Fitting a nanobody to the strands of an Apilactobacillus N-acetyltransferase

An exposed stretch of β-sheet poses a mixed chemical problem for a binder. Backbone groups need hydrogen-bond partners, nonpolar side chains offer surface to bury, and nearby charges are costly to strip of water. The site studied here, on an N-acetyltransferase from Apilactobacillus, combined all three. Nothing was measured in the laboratory: every structure and every effect on binding was a model's prediction.

The target sequence was: MQFSYDQENIYLIDNDYAIAKANFTVKNNILSINHIIVEKQYRGKGIARQLMLEVIKYSEKNNLLICPICEYAKMFFKHNSKYDHLLNN

The starting nanobody was: QVQLQESGGGLVQAGGSLRLSCAASERPVSDFKNGWYRQAPGKEREFVATISRGGKTTYADSVKGRFTISRDNAKNTVYLQMNSLKPEDTAVYYCAAQEPRGSLYRFYWGQGTQVTVSS

The two are predicted to dock like this:
């Protein structure tokens, strides 16, 4: 499996199929995580967590703060306080 | 299924221009969101430009203002016009076709074309 990016998305690709994505918007050096989508047959396999870690990696590489909009992202940061330094409260 | 073949790569001096072509067969390019990606040695494949089915274009910040993606449905071809080329643009360039699957895509890739920009 591999990640693929465009301006507003990070996709996780398995055998040429995007099986999940993280949708985001970047404005004023703030990356807003709008929603996480995982294909039904891939749910419960830690894929949403993998996407969150990739968003964090991307944000650190580009010196961006994060605003978690969607519920999954909010809960992720609530349970992973080691990443609080990235939050744009 | 769509088959994609890139052409137009080569060696060019910094400040120069190249136009890449992606000829599609078996299916029309209008069925897809089309894109260009690139991969330099030792790096991950990165987004360069996309054009939606409706014609909306997006660009990586590193190429915005220098590169233009376009599509000619009559020739079944997607283009990347690359101007003001820099050594950091050196990479294998891949054309992609993204077939919608609900909120996600199936990706089809070409074989790639080498672009080398010398200083």
């Amino acid at each position: 499996m591999q990640f693929s990016y465009d301006q507003e998305n990070i996709y996780l690709i398995d055998n040429d199929y995007a099986i999940a994505k993280a949708n985001f918007t970047v404005k004023n050096n703030i990356l807003s995580i709008n929603h996480i989508i995982v294909e039904k047959q891939y749910r419960g396999k830690g894929i949403a967590r993998q996407l969150m870690l990739e968003v964090i990696k991307y944000s650190e590489k580009n010196n961006l703060l994060i605003c978690p909009i969607c519920e999954y992202a909010k809960m992720f940061f609530k349970h992973n306080s080691k990443y609080d330094h990235l939050l744009n409260n | 299924q769509v088959q994609l073949q890139e052409s137009g790569g080569g060696l060019v001096q910094a400040g120069g221009s190249l136009r890449l072509s992606c000829a599609a067969s078996e299916r029309p390019v209008s069925d897809f969101k089309n894109g260009w990606y690139r991969q330099a040695p030792g790096k991950e494949r990165e987004f360069v430009a996309t054009i939606s089915r409706g014609g909306k274009t997006t660009y990586a910040d590193s190429v915005k203002g220098r590169f233009t993606i376009s599509r000619d449905n009559a020739k079944n071809t997607v283009y990347l016009q690359m101007n003001s080329l820099k050594p950091e643009d050196t990479a294998v360039y891949y054309c992609a076709a993204q077939e919608p699957r609900g909120s996600l895509y199936r990706f089809y890739w070409g074989q790639g074309t080498q672009v080398t920009v010398s200083s």

Residues were numbered sequentially along each chain, not by an antibody scheme. The binder's CDR3 loop initially lay along target residues D16 to K21, while binder K33, F47 and T58 met the target between Y5 and Q7. In each round, a script introduced mutations into the best design so far, called the template.

Round 1 tested F107M in CDR3, where the phenylalanine rested against target Y11, I13 and A18 and shared a backbone hydrogen bond with target D16. Predicted binding stayed about the same, and the template was retained. Methionine kept the hydrogen bond but not the packing. The pose shifted, bringing binder L104 and Y105 onto the vacated surface while breaking the salt bridge from binder K33 to target D6, so gains and losses may have cancelled.

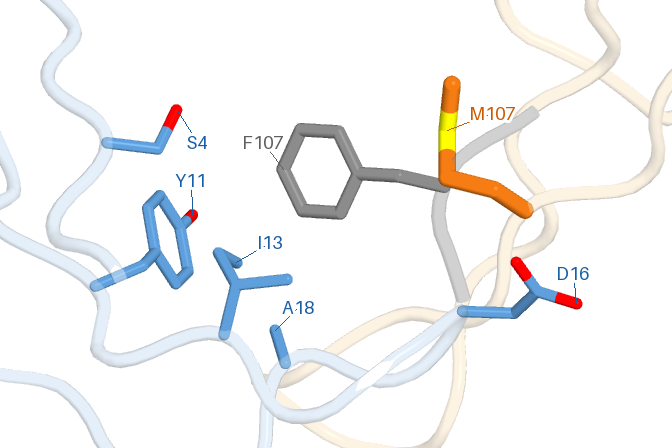
F107M is shown with the old side chain in gray, the new one in orange, and target S4, Y11, I13, D16 and A18 in blue. The close-ups each come from a single predicted structure, whose polar contacts are dashed; a bond that most other predictions lack is treated as absent in the text.

Round 2 introduced Y105F at a CDR3 tyrosine that touched target Y11 and paired with the backbone of target A18. The binder's modelled hold tightened, and this design became the template. Phenylalanine preserved those interactions and also packed against target I13 and A18, although binder F107 lost target Y11 and binder F47 lost target Q7. Removing the hydroxyl probably let the ring settle onto a largely nonpolar patch without burying a polar group.

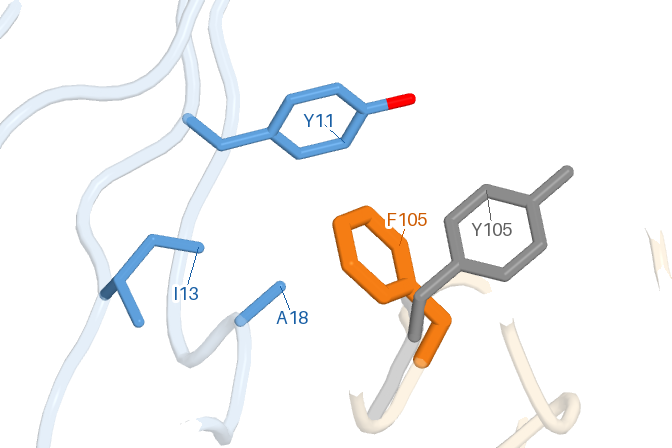
Y105F is shown beside target Y11, I13 and A18.

Round 3 combined L104I, F105H and R106K in CDR3. The leucine had contacted target A18 through K21 and E39, the phenylalanine covered target Y11, I13 and A18, and the arginine lay against target Y17 and hydrogen-bonded to it. Predicted affinity fell sharply, and the mutations were discarded. No reliable pose emerged. Altered branching, a more polar ring and loss of the guanidinium group could each have contributed.

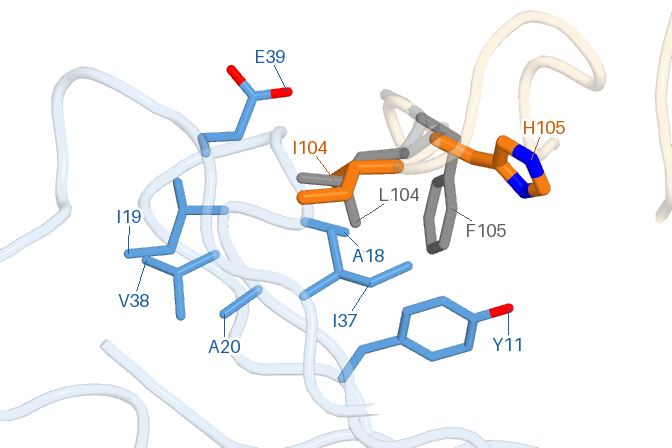
L104I and F105H are shown with target Y11, A18, I19, A20, I37 and E39.

Round 4 brought together L104F, R106W and F107R, replacing the binder's contacts with the target strand around A20, with target Y17 and with target D16, respectively. The combination was computed to be strongly unfavorable and was dropped. The binder could not be placed with confidence. Larger rings may have crowded the strand, or the new charge may have suited its surroundings poorly, but these effects were not separable.

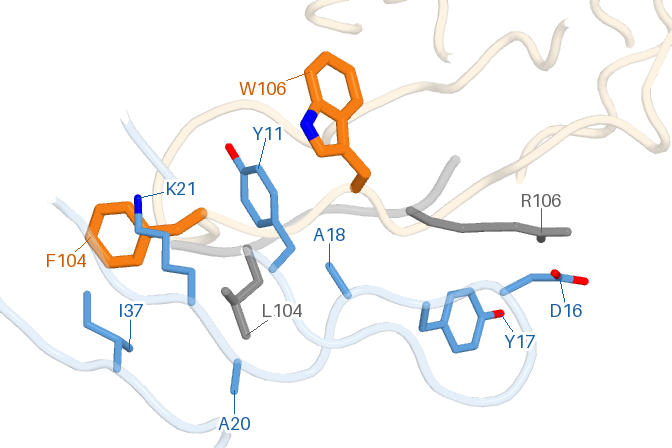
L104F and R106W are shown with target Y11, D16, Y17, A18, A20, K21 and I37.

Round 5 joined T58N in CDR2 to S103F and R106Y in CDR3. The threonine had touched target Q7, the serine grazed target K21 and I37, and the arginine engaged target Y17. Predicted binding went down steeply, leaving the template unchanged. Without a dependable structure the cause remained uncertain, though this variant shared the loss of binder R106 with the previous two.

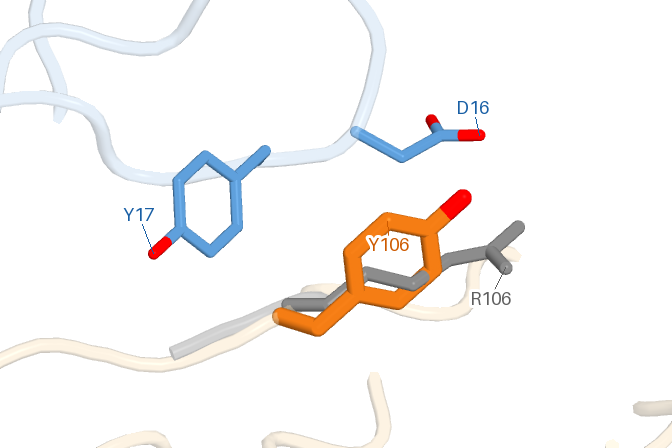
R106Y is shown near target D16 and Y17.

Round 6 tested T58N, S103E and F105Y, altering the threonine beside target Q7, the serine near target K21 and I37, and the ring over target Y11, I13 and A18. The modelled hold loosened, and the set was not kept. Asparagine still touched target Q7, while glutamate gained a backbone hydrogen bond to target K21 and packing with target I37. Tyrosine, however, gave up packing with target I13 and A18, making the reversal of round 2 the likeliest cause.

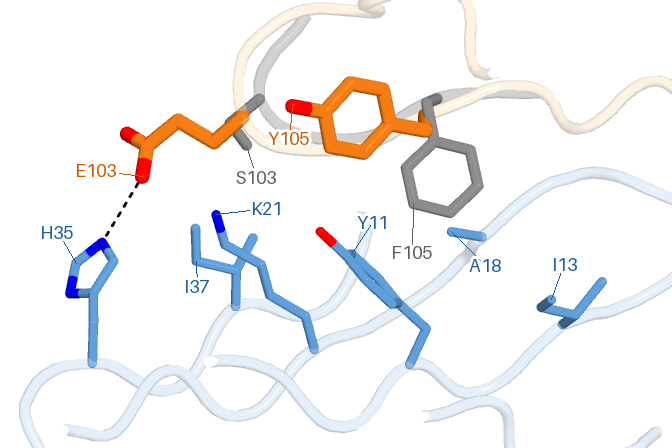
F105Y and S103E are shown with target Y11, I13, A18, K21, H35 and I37.

Round 7 paired D31E, at a CDR1 position without lasting target contact, with S103E, at the serine that skimmed target K21 and I37. Predicted affinity rose, and both mutations entered the template. Binder E103 formed a salt bridge and a backbone hydrogen bond with target K21 and leaned on target I37, whereas binder E31 remained unengaged. Glutamate's reach and negative charge plausibly explained the gain, although neither mutation was tested alone.

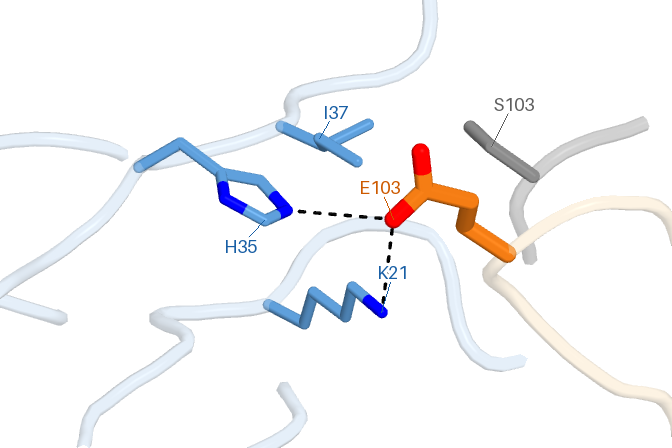
S103E is shown beside target K21, H35 and I37.

Round 8 examined N34L, at a CDR1 asparagine that made no persistent contact with the target. The mutation had essentially no predicted effect and was not adopted. Leucine made no regular contact either, suggesting that this position tolerated a polar or a nonpolar side chain of similar size.

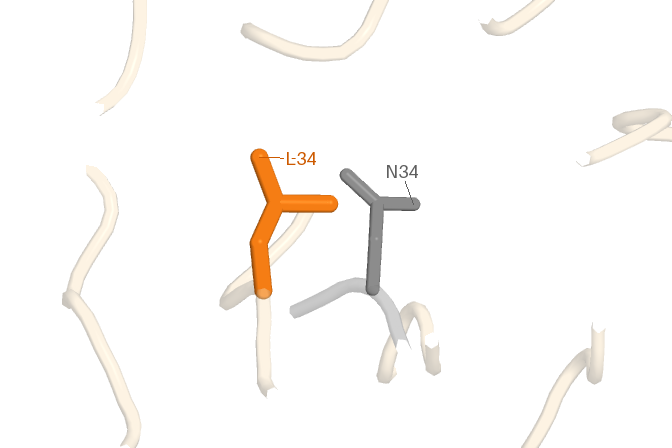
N34L is shown with no target residue close enough to be drawn.

Round 9 introduced F107L. In the current template, this phenylalanine lay against target I13 and D16 and bonded to the latter's backbone. Predicted binding went down, so phenylalanine stayed. Leucine retained the same partners, and the contacts therefore did not explain the loss; the smaller side chain may have filled the available space less well in this template.

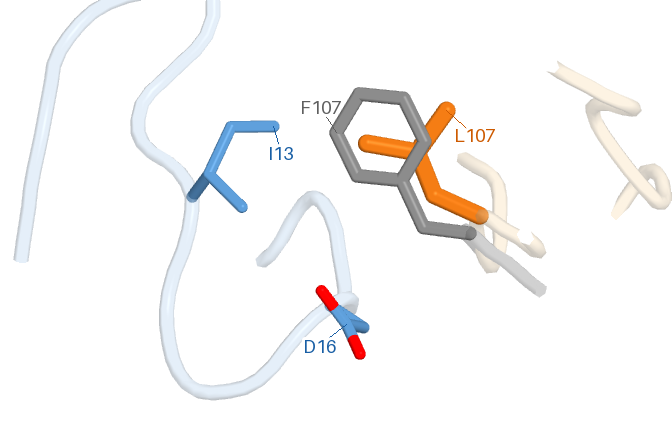
F107L is shown beside target I13 and D16.

Round 10 made the single mutation R106N, removing the arginine that both packed against and hydrogen-bonded to target Y17. The binder's computed hold loosened drastically, and the variant was set aside. No trustworthy pose was found. Asparagine was probably too short to reproduce arginine's combination of extended packing surface and terminal hydrogen-bond donors. The result also suggested that losing this arginine had contributed in rounds 3 to 5.

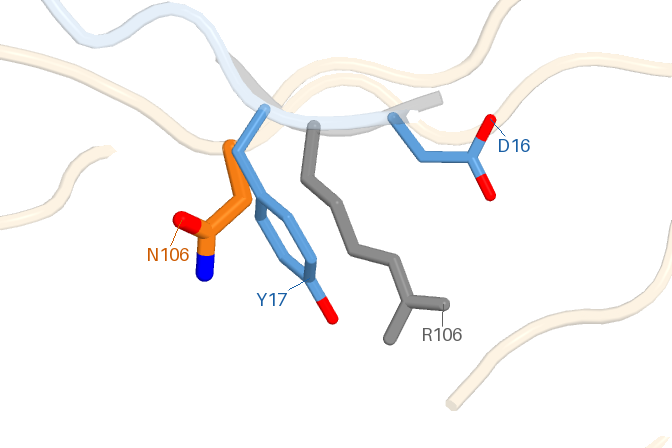
R106N is shown near target D16 and Y17.

Round 11 combined T57A, at a CDR2 threonine with no stable target contact, and F107L, at the ring touching target I13 and D16. Predicted affinity declined, and neither was retained. Alanine made no lasting contact, and leucine held target D16 but lost target I13. The decline resembled that of F107L alone, giving no sign that T57A compensated.

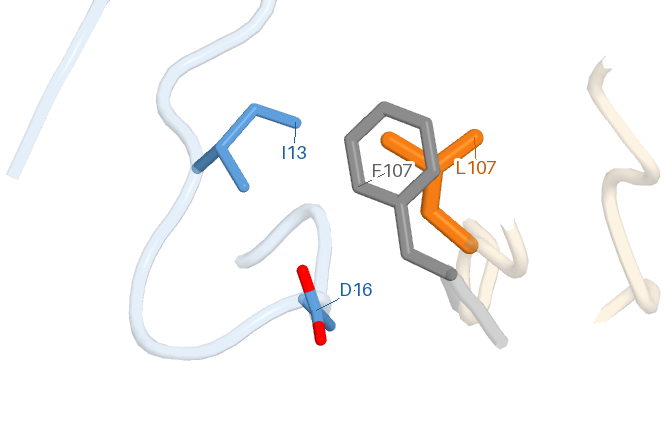
F107L, from the pair with T57A, is shown with target I13 and D16.

Round 12 coupled V29I in CDR1 with F107L. The valine had no regular target partner, while the phenylalanine met target I13 and D16. The pair was predicted to be unfavorable, and the template stood. Isoleucine added no contact and leucine again lost target I13, so the cost probably lay at binder position 107.

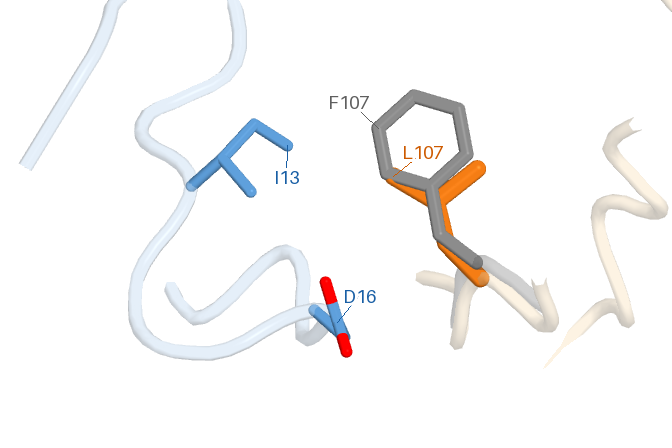
F107L, from the pair with V29I, is shown with target I13 and D16.

Round 13 tested N34L with F107L, changing the unengaged CDR1 asparagine and the ring beside target I13 and D16. Computed binding weakened, and the pair was rejected. Binder L34 stayed out of the interface, and binder L107 kept only its interactions with target D16. N34L by itself apparently could not offset the smaller side chain.

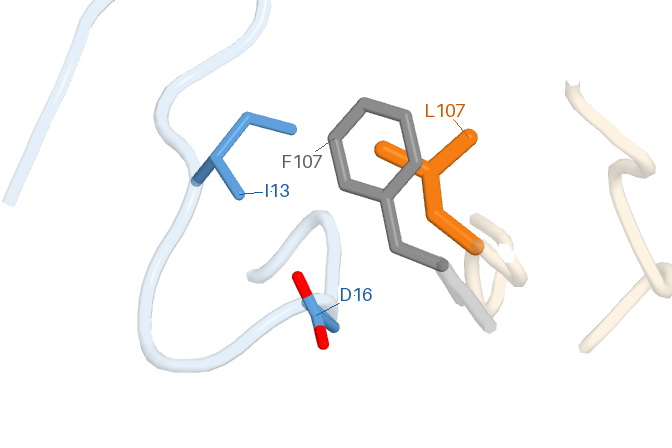
F107L, from the pair with N34L, is shown with target I13 and D16.

Round 14 introduced L104W at the CDR3 leucine lying among target Y11, A18 through K21, I37 and E39. The modelled hold loosened greatly, and leucine was kept. Tryptophan reached the same residues except target Y11, but binder R101 lost its salt bridge to target E39, and binder E103 lost its salt bridge and hydrogen bond to target K21. Binder E44 gained a bridge to target K57 while approaching the like charge of target E54. The bulky indole probably pushed the loop out of alignment with its polar partners.

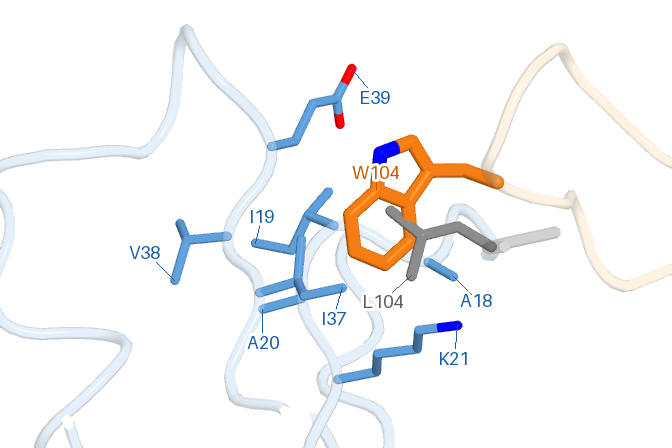
L104W is shown among target A18, I19, A20, K21, I37, V38 and E39.

Round 15 examined Q98L, near the start of CDR3, where glutamine had no sustained target contact. Predicted affinity fell, and the template was unchanged. Leucine did not engage the target either, yet binder F105 lost its packing with target I13 and A18, and binder E103 lost its salt bridge. New contacts, including a hydrogen bond from binder Y37 to the backbone of target Y5, seemed insufficient compensation. The mutation probably acted indirectly, through the seating of the loop.

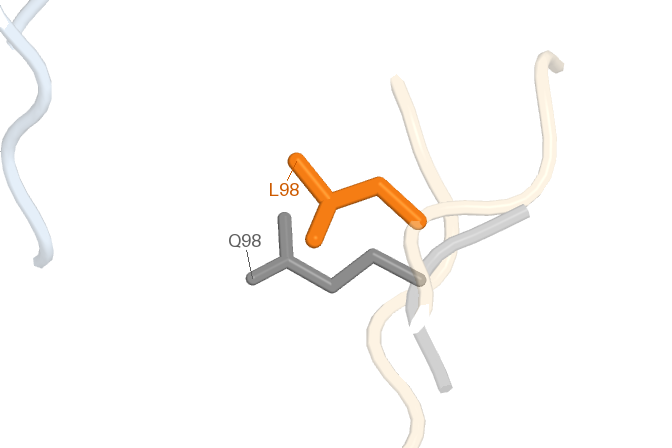
Q98L is shown with no target residue near enough to be drawn.

Round 16 assembled V29I, T57A and F107L. Of the original residues, only the phenylalanine consistently touched the target, at I13 and D16. The combination was computed to be unfavorable and was not carried forward. Leucine retained target D16 without target I13, and the other substitutions added no contacts, consistent with their apparent failure to compensate separately.

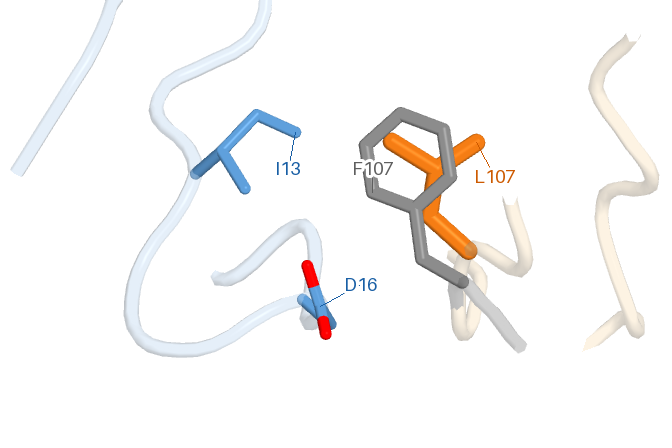
F107L, from the combination with V29I and T57A, is shown with target I13 and D16.

Round 17 assembled N34L, Q98L and F107L. Here too, only the phenylalanine had regular partners, target I13 and D16. Predicted binding went up, and all three mutations passed into the template. Binder L107 packed against target I13, D16 and Y17 and kept its backbone bond. Binder Y37, in the framework, gained packing with target S4 and I13 and a hydrogen bond to that serine, although binder R106 lost its hydrogen bond to target Y17.

Individually, N34L had been neutral in the predictions and the other two detrimental, so the benefit depended on combination. Since binder L34 and L98 still had no steady target partners, they may have repacked the nanobody locally, presenting its L107 and Y37 more favorably. The pair was never tested with phenylalanine left at position 107.

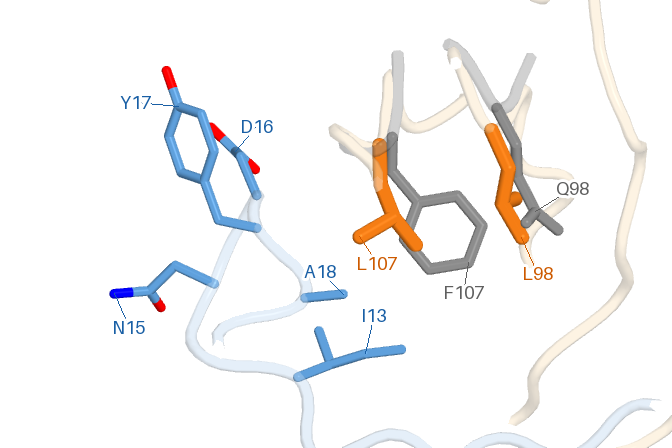
F107L and Q98L are shown with target I13, N15, D16, Y17 and A18.

Round 18 paired E103L with F105Y, replacing the glutamate bridged to target K21 and the ring covering target Y11, I13 and A18. The predicted hold became far looser, and both were discarded. Leucine preserved the backbone bond and the contact with target I37 but could not form the salt bridge, while tyrosine again surrendered packing with target I13 and A18. Together these losses probably outweighed gains elsewhere, including a salt bridge from binder D61 to target K61.

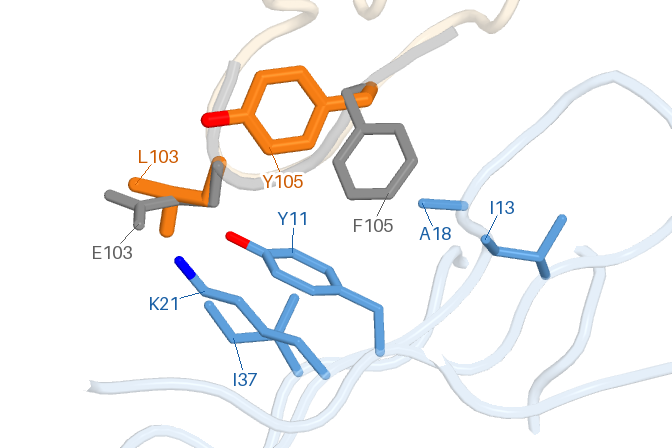
F105Y and E103L are shown with target Y11, I13, A18, K21 and I37.

Round 19 tested L104F, where leucine contacted target Y11, A18 through K21 and E39. Predicted affinity dropped steeply, and the template was retained. Phenylalanine exchanged target Y11 for target I37, and binder Y37, T50 and K56 lost contacts with target I13, Y5 and Q7, respectively. As with tryptophan, an aromatic ring here appeared to fit only by disturbing other parts of the interface.

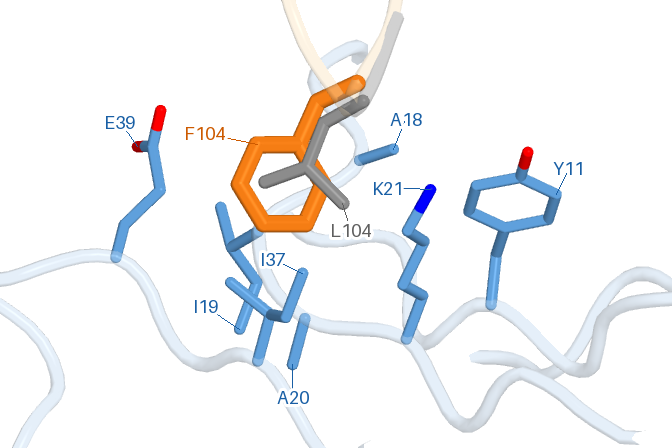
L104F is shown among target Y11, A18, I19, A20, K21, I37 and E39.

The best design overall came from round 17. It carried D31E, N34L, Q98L, S103E, Y105F and F107L, and was predicted to bind far better than the starting nanobody, with a confidently modelled interface.

Its sequence was: QVQLQESGGGLVQAGGSLRLSCAASERPVSEFKLGWYRQAPGKEREFVATISRGGKTTYADSVKGRFTISRDNAKNTVYLQMNSLKPEDTAVYYCAALEPRGELFRLYWGQGTQVTVSS

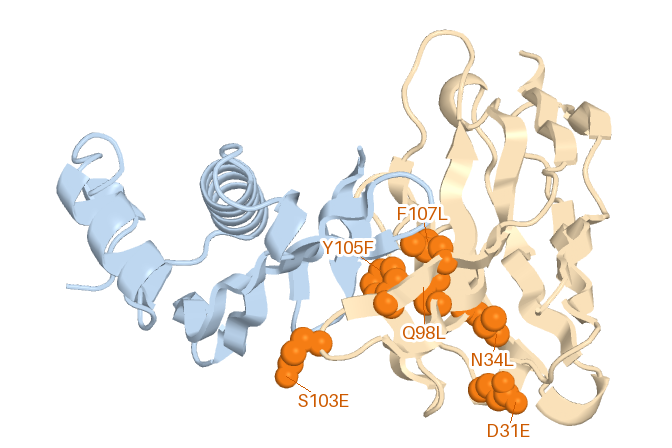
The whole final complex is shown with the target in pale blue, the binder in pale orange, and side chains differing from the start as orange spheres.

Taken together, the predictions favored a CDR3 that paired its backbone with target A18 and D16 and placed closely fitting nonpolar side chains between charged ones. On the binder, this meant leucine at 104 against the strand, phenylalanine at 105 over target Y11, I13 and A18, and arginine at 106 alongside target Y17. Glutamate at 103 complemented target K21, and arginine at 101, which was never varied, complemented target E39. Binder K33, Y37, F47 and CDR2 supplied a second contact surface along target S4 to Q7, while binder W109 hydrogen-bonded to target N15 and D16.

At binder position 107 the predictions favored a hydrophobic residue matched to its surroundings: phenylalanine and methionine were comparable at the start, whereas leucine was preferred only together with leucines at 34 and 98. They disfavored aromatic bulk at 104, a ring hydroxyl at 105, and every design that replaced the arginine at 106 or the glutamate at 103, although the latter was removed only alongside another mutation.